A binder for this site on the response regulator ArlR has to handle mixed chemistry. Hydrophobic side chains from a helix lie beside a strand with backbone groups free to hydrogen bond, and charges of both signs sit nearby. The binder here was a 125-residue nanobody. All structures and binding effects are model predictions, so experiments might show something different.

Target sequence: MKKILLIEDERNLHKVLNDYLQGEEIEIISAFDGEEGIKKAKELKPDVVILDLVLPKIQGMDVLRELKKDEVTKHIPIIIFTNLHDFNAIQESVECGVNCYLLKSDYKIEDLLKRVKQVIK

Starting nanobody: QVQLVETGGGLVQTGGSLRLSCKASGRTLRYGTMGWFRQAPGKERDFVAKIILIVGITTYADSVKGRFTISRDNASNMVYLLMNNLKPEDTAVYYCAATRAVPVGGTGPEYFDYWGQGTQVTVSS

Predicted starting complex, target first:
Amino acid sequence: MKKILLIEDERNLHKVLNDYLQGEEIEIISAFDGEEGIKKAKELKPDVVILDLVLPKIQGMDVLRELKKDEVTKHIPIIIFTNLHDFNAIQESVECGVNCYLLKSDYKIEDLLKRVKQVIK
Amino acid sequence: QVQLVETGGGLVQTGGSLRLSCKASGRTLRYGTMGWFRQAPGKERDFVAKIILIVGITTYADSVKGRFTISRDNASNMVYLLMNNLKPEDTAVYYCAATRAVPVGGTGPEYFDYWGQGTQVTVSS
């Protein structure tokens, strides 16, 4: 059973992703803010993190930095899935070594899951 | 949709240089990635180079590092591959490729959504 941690404050995305994955050997772990995301990444050690950079409480870039520096989580693949269209966000994400950066305006849930499956094979 | 058109292929002597160009048209790729692949007869399509368009960060296959340079002109939607010190093993059809994503570590053809028709590069002894 593969585990996806989705760190995303929009609850509808969690529901849609769960609906798409019904009947698959993949479980969604939900986190609705950055604090919860970091905690669950460390405790549950998911196979991949899907991270929105725009989050309440702890900013998504700070979540990324924390996950990539911590020995427990630094090897977990991270896919950025966000509406943030920013030079600095893309540059820092690349430098931190995320697996992929996807813009929500360009990618639907099917496309996101295709990339996730490429990562967790 | 995105359309990609390559130009600049041809015949060149060992040690020579060529510059390939790729024009992108259609939907914008501003936050995406463009690159080059090549396919020799009887071989798989191999990664050559890619560039993340907004930040200009490049990645090269080991076989071309130091000899090839990928660059972009975002205003004209162009990507270039400057190929110096060409060798017979560089002979291939060169394909421009693009994706609207930023596949940071991914260099396989499966990471790219749009492809040109290719341009032939032949390096003679």
């Amino acid at each position: 059973m593969k585990k996806i941690l989705l760190i995303e404050d929009e609850r509808n995305l969690h529901k849609v992703l769960n609906d798409y994955l019904q009947g698959e050997e993949i479980e969604i772990i939900s986190a609705f803010d950055g604090e919860e995301g970091i905690k669950k990444a460390k405790e549950l050690k998911p196979d991949v993190v899907i991270l929105d950079l725009v989050l309440p409480k702890i900013q998504g870039m700070d979540v990324l930095r924390e996950l990539k520096k911590d020995e427990v989580t630094k090897h977990i693949p991270i896919i950025i899935f966000t509406n943030l269209h920013d030079f600095n966000a893309i540059q820092e994400s690349v430098e931190c070594g995320v697996n992929c950066y996807l813009l929500k305006s360009d990618y639907k849930i099917e496309d996101l899951l295709k990339r996730v499956k490429q990562v967790i094979k | 949709q995105v359309q990609l058109v390559e130009t600049g292929g041809g015949l060149v002597q060992t040690g020579g240089s060529l510059r390939l160009s790729c024009k992108a048209s259609g939907r914008t790729l501003r936050y995406g990635t463009m690159g080059w692949f090549r396919q020799a007869p009887g071989k798989e399509r191999d990664f050559v180079a890619k560039i993340i368009l907004i930040v200009g960060i490049t990645t090269y296959a080991d076989s071309v590092k130091g000899r090839f340079t990928i660059s972009r002109d975002n205003a004209s939607n162009m990507v270039y591959l400057l190929m110096n010190n060409l060798k017979p093993e560089d002979t291939a059809v060169y394909y421009c490729a693009a994706t609207r994503a930023v596949p940071v570590g991914g260099t396989g053809p499966e990471y790219f959504d749009y492809w040109g028709q290719g341009t032939q590069v032949t390096v003679s002894s």

Numbering runs sequentially along each chain, with no antibody scheme. At the start, the nanobody's CDR2 lay against the target helix carrying Phe87, Ile90, Gln91 and Val94. CDR3 paired its backbone with target Asn99 and Tyr101 and reached Asp106, Tyr107 and Arg115, while CDR1 touched His85, Ile90, Leu103 and Asp106. Each step was built on the best design so far and compared with it.

The first step was P103I in CDR3, where proline only grazed target Asn99, Cys100 and Arg115. What it produced was tighter predicted binding, and it was kept. Ile103 made equally faint contact, but binder Glu110 gained packing on target Gln118 and binder Asp113 a salt bridge to Lys114, while binder Tyr31 left His85. Removing proline's backbone constraint may have let the loop settle better.

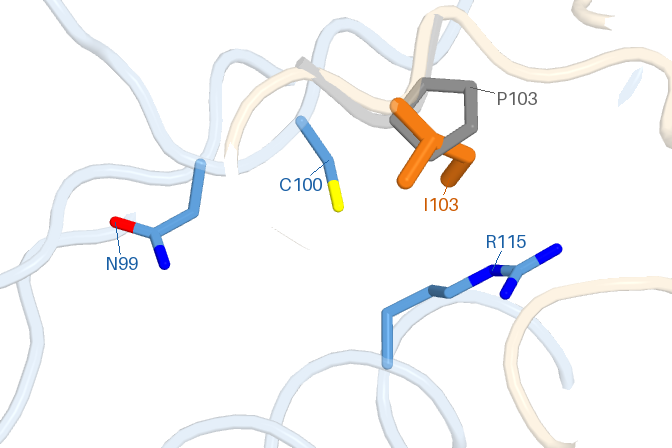
P103I beside target Asn99, Cys100 and Arg115, with the old side chain gray, the new one orange and target residues blue. Only one of the repeated predictions is pictured each time, with dashes for its possible hydrogen bonds; the description keeps to bonds found in a majority of the models.

Next came R100K in CDR3, replacing an arginine that formed a salt bridge with target Asp106. The outcome was a complex of about the same predicted stability, so arginine stayed. Lysine just brushed Asp106 and Tyr107, and binder Asp113 lost its bridge to Lys114. Apparently neither salt bridge was essential in this setting.

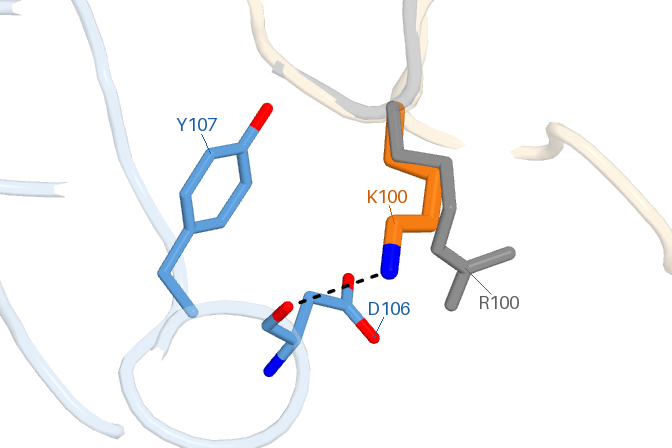
R100K with target Asp106 and Tyr107.

V102Y+D113L changed two CDR3 residues. Val102 packed against target Tyr101 and shared backbone hydrogen bonding with it, and Asp113 bridged to Lys114 and Arg115. This variant was dropped, with far worse predicted binding. No reliable binding geometry emerged. Tyrosine may have crowded the strand pairing, or leucine may have suited the basic patch poorly, but their effects could not be separated.

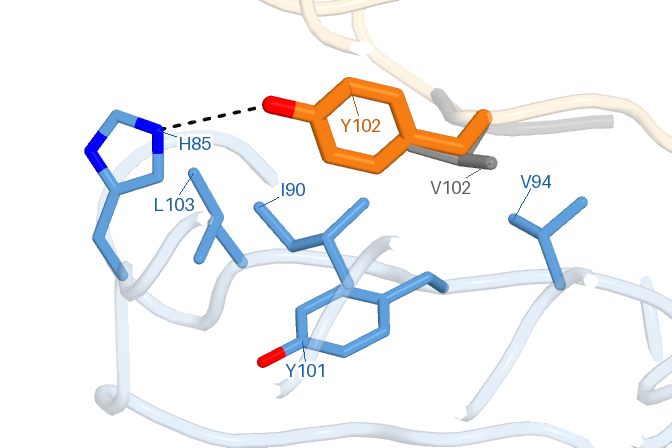
V102Y with target His85, Ile90, Val94, Tyr101 and Leu103.

V102I+Y111R revisited that valine and also replaced CDR3's Tyr111, which packed on target Gln118 and hydrogen bonded to Arg115 through its backbone. The binder bearing both was predicted to engage the target more tightly, and both were carried forward. Ile102 kept the Tyr101 contacts and reached Ile90, plausibly filling hydrophobic space while retaining a strand-friendly branched shape. Arg111 kept the backbone bond and hydrogen bonded to Asn99 and Gln118, though it brought positive charge close to Arg115. Binder Tyr31 also regained His85. The credit belonged to the pair.

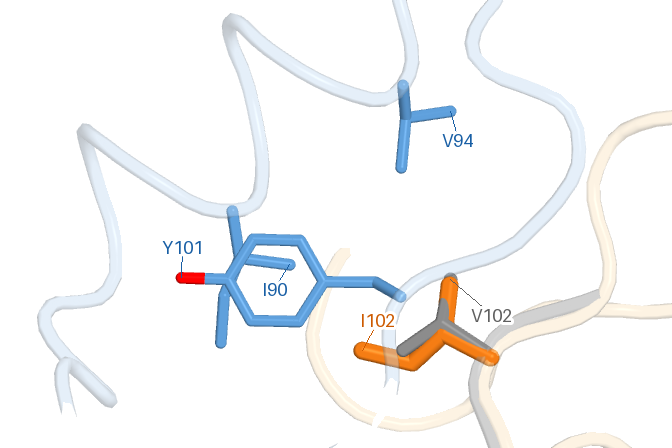
V102I with target Ile90, Val94 and Tyr101.

R100M+V104K replaced the arginine bridging to target Asp106 and a CDR3 valine that rested on Val94 and Val98 and paired its backbone with Asn99. Predicted binding fell steeply, and the pair was discarded. The binder could not be placed with confidence. Burying lysine against valines would be costly, but removing the positive charge at 100 may also have contributed.

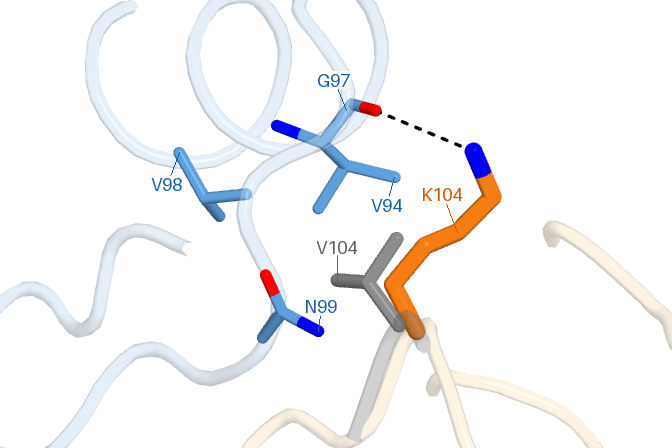
V104K with target Val94, Gly97, Val98 and Asn99.

In CDR2, V55M replaced a valine lying against target Phe87 and Gln91. Here's the deal with this variant: it was predicted to bind about the same, so valine stayed. Methionine added contact with Val94, but binder Ile57 lost its own contact there, and binder Arg111 lost its hydrogen bond to Gln118. Gains and losses may simply have cancelled.

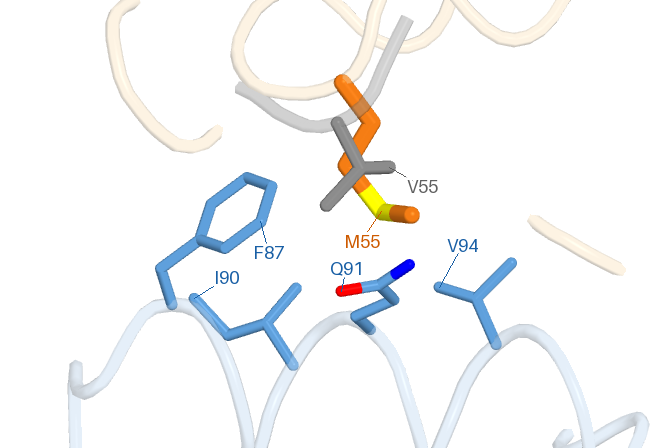
V55M with target Phe87, Ile90, Gln91 and Val94.

A101S added a hydroxyl to a CDR3 alanine that packed on target Tyr107 and hydrogen bonded to it through the backbone. What this produced was much weaker predicted binding, and it was not kept. Serine preserved those contacts and even added a hydrogen bond to Tyr107, so the contacts did not explain the result. Perhaps the hydroxyl gave up more in solvation than the new bond repaid.

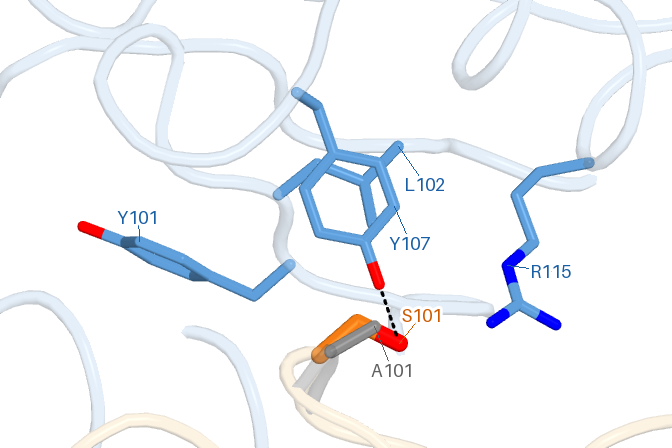
A101S with target Tyr101, Leu102, Tyr107 and Arg115.

V104F, made on its own, replaced the valine that sat on target Val94 and Val98 and paired with Asn99. The outcome was a severely destabilized complex in the prediction, so valine stayed. No dependable arrangement of the two proteins was found. Phenylalanine is hydrophobic too, which suggests that size or shape was the trouble: a ring may not fit where the backbones must come close.

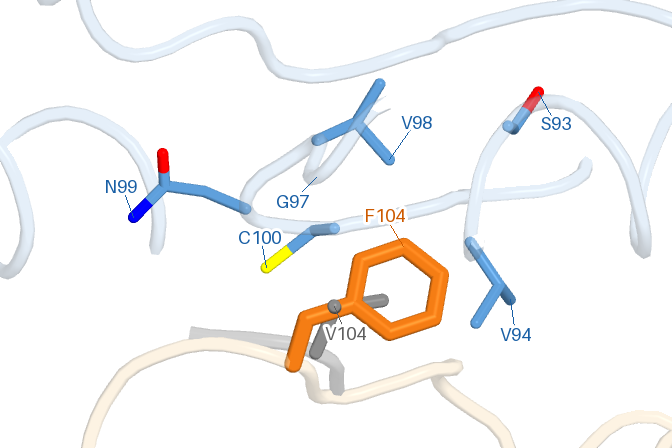
V104F with target Ser93, Val94, Gly97, Val98, Asn99 and Cys100.

A101H+D113G changed the alanine against target Tyr107 and the aspartate bridging to Lys114 and Arg115. This variant was dropped as a far poorer predicted binder. Histidine packed on Leu102 and Tyr107 and hydrogen bonded to the latter, while Gly113 made no lasting contact. Binder Val104 picked up Gly97, but binder Thr99 and Arg111 lost hydrogen bonds to Arg115, and Glu110 lost one to Gln118. That side of CDR3 seems to have loosened, which either substitution could have caused.

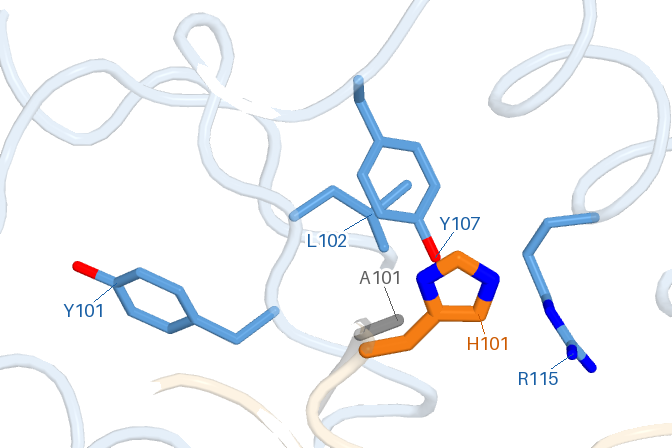
A101H with target Tyr101, Leu102, Tyr107 and Arg115.

R111E reversed the charge of the arginine that hydrogen bonded to target Asn99 and Gln118 and, through its backbone, to Arg115. The binder bearing it was predicted to engage about as tightly as the best design so far, which stood. Glutamate kept the backbone bond and gained a salt bridge with Arg115 but gave up the other hydrogen bonds, while binder Val104 added packing on Asn99. This may have been an even trade, or the side chain may matter little.

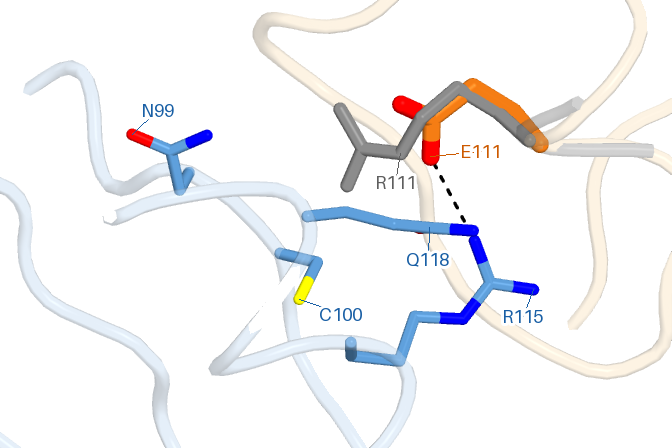
R111E with target Asn99, Cys100, Arg115 and Gln118.

T99L replaced a CDR3 threonine that hydrogen bonded to target Arg115. Predicted binding dropped, and leucine was not adopted. It packed against Arg115 instead, and binder Ala101 lost its backbone hydrogen bond to Tyr107. The longer side chain may have fitted poorly at the base of the loop.

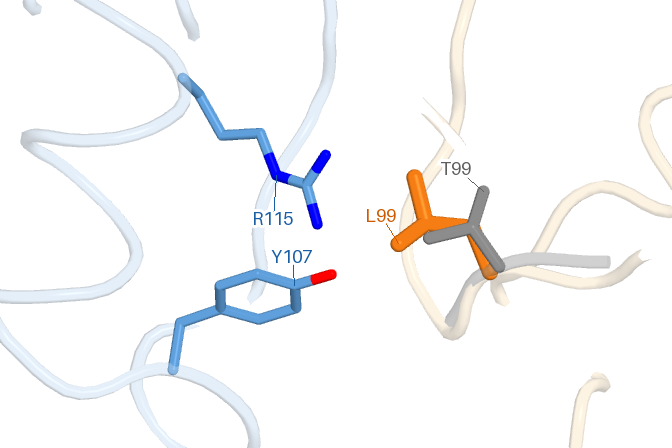
T99L with target Tyr107 and Arg115.

V55L returned to the CDR2 valine on target Phe87 and Gln91. The deal here was better predicted binding, so leucine joined the best design so far. It kept both contacts and extended to Ile90 and Val94, although binder Ile57 again left Val94. Leucine's forked end probably matched the helix surface better than methionine's flexible chain, which had not packed on Ile90.

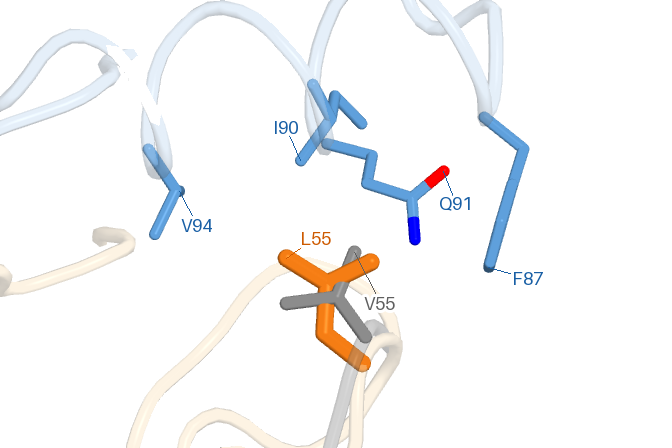
V55L with target Phe87, Ile90, Gln91 and Val94.

T99V swapped a hydroxyl for a methyl on the threonine, which in this design hydrogen bonded to target Tyr107 and Arg115. What it produced was tighter predicted binding, and it was kept. Valine made only glancing contact with either, and binder Val104 gained packing on Asn99. Binder Ala101 lost its backbone bond to Tyr107 just as with leucine, so that loss alone was unlikely to explain T99L. A compact side chain branched near the backbone seems to matter more here than hydrogen bonding.

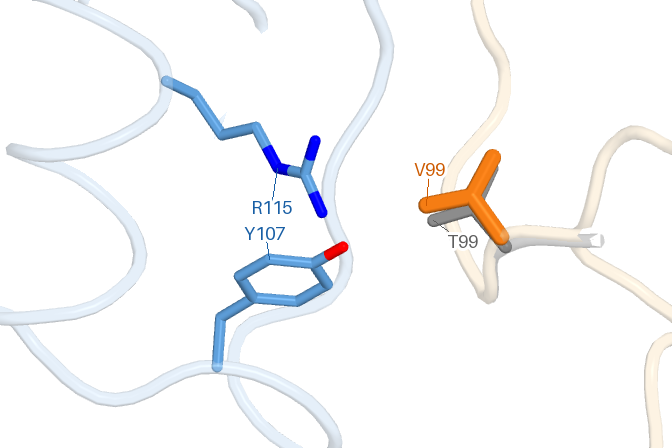
T99V with target Tyr107 and Arg115.

R111T shortened the arginine that reached target Asn99 and Gln118 and lay near Arg115. The outcome left the modelled complex about as stable as before, and arginine stayed. Threonine retained only the backbone hydrogen bond to Arg115. Since arginine, glutamate and threonine fared alike, the side chain here probably contributed little. That hints, without proving it, that Ile102 drove the earlier joint gain.

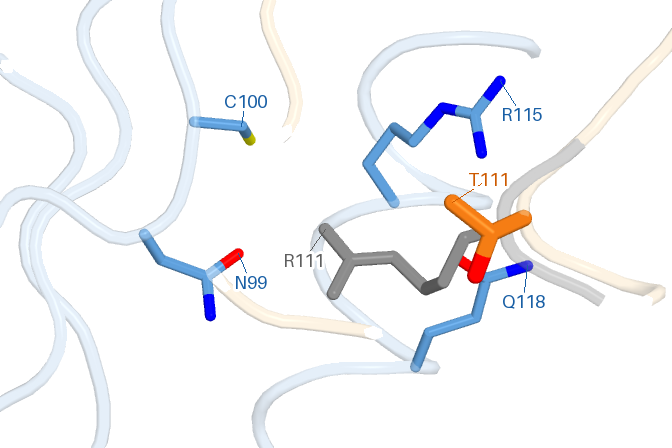
R111T with target Asn99, Cys100, Arg115 and Gln118.

L55G removed the side chain covering target Phe87, Ile90, Gln91 and Val94. This variant was dropped, with much worse predicted binding. Glycine scarcely reached Phe87, and binder Val104 lost its packing on Asn99. Binder Ile52 and Ile57 took up contact with Val94, but apparently could not replace the hydrophobic surface that leucine had buried.

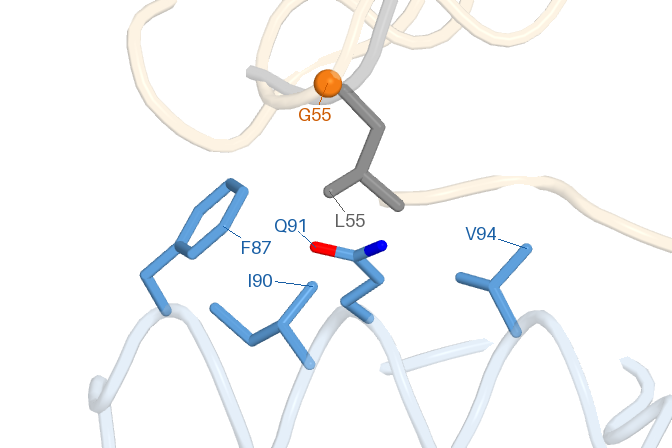
L55G with target Phe87, Ile90, Gln91 and Val94.

Y31K+R100K replaced the CDR1 tyrosine lying on target His85, Ile90 and Leu103, along with the arginine bridging to Asp106. The binder bearing both was predicted to engage less tightly and was set aside. Lys31 hydrogen bonded to His85, including its backbone, but lost the packing. Lys100 rested on Asp106 and Tyr107 without a salt bridge. Binder Ala101 regained its bond to Tyr107, while Val104 lost packing on Asn99. R100K alone had been neutral in an earlier design, making the missing aromatic ring the likelier cause.

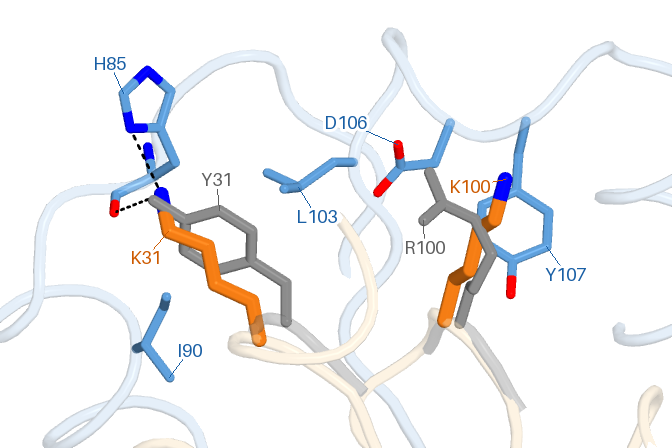
Y31K+R100K with target His85, Ile90, Leu103, Asp106 and Tyr107.

L55F put a ring in place of the leucine spanning target Phe87, Ile90, Gln91 and Val94. Predicted binding fell sharply, so leucine stayed. Phenylalanine missed Val94, binder Ile54 came off Ile90, and binder Val104 lost packing on Asn99, although Tyr31 gained a hydrogen bond to the His85 backbone. The rigid ring probably disturbed the fit of its neighbors.

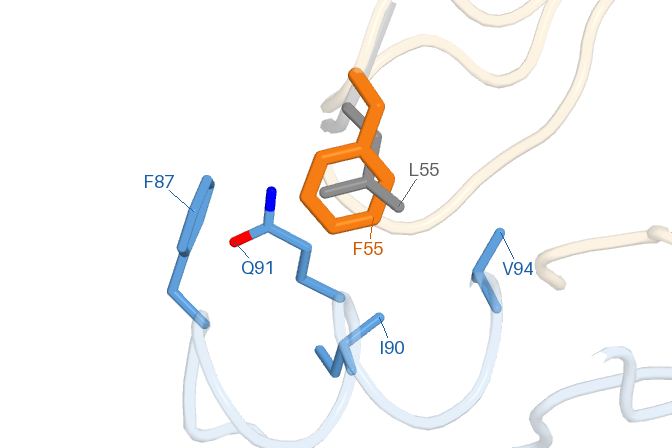
L55F with target Phe87, Ile90, Gln91 and Val94.

The best design overall combined V55L+T99V+V102I+P103I+Y111R. Its interface was modelled with confidence, and it was predicted to bind far better than the starting nanobody.

Final sequence: QVQLVETGGGLVQTGGSLRLSCKASGRTLRYGTMGWFRQAPGKERDFVAKIILILGITTYADSVKGRFTISRDNASNMVYLLMNNLKPEDTAVYYCAAVRAIIVGGTGPERFDYWGQGTQVTVSS

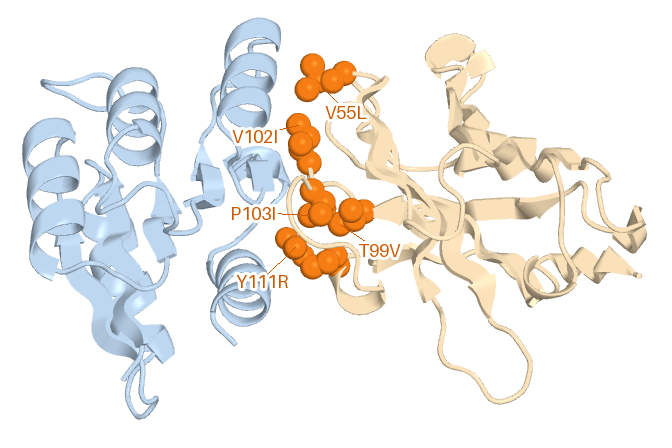
The whole final complex, with the target pale blue, the binder pale orange and side chains that differ from the start as orange spheres.

For this target, the predictions favor closely fitted aliphatic side chains around the helix carrying Phe87, Ile90 and Val94. Binder position 55 did best with leucine beside Ile54, whereas glycine and phenylalanine were both costly. In CDR3, they favor Ile102 and Val104, which pack on that helix while their backbones pair with target Tyr101 and Asn99. Around these, they favor a compact valine at 99, alanine at 101, isoleucine over proline at 103 and probably the aromatic Tyr31.

At the polar edge, binder Arg27 and Arg100 met target Asp106, and binder Asp113 met Lys114 and Arg115. Keeping Asp113 looks prudent, though it was never changed alone, while 100 tolerated lysine and 111 tolerated either charge or none. The predictions argue against a ring at 104, serine at 101 and leucine at 99, and less certainly against tyrosine at 102 or lysine at 104. Extra hydrogen bonds and salt bridges were no guarantee of better predicted binding, and the shape of the nonpolar side chains appeared to count for more.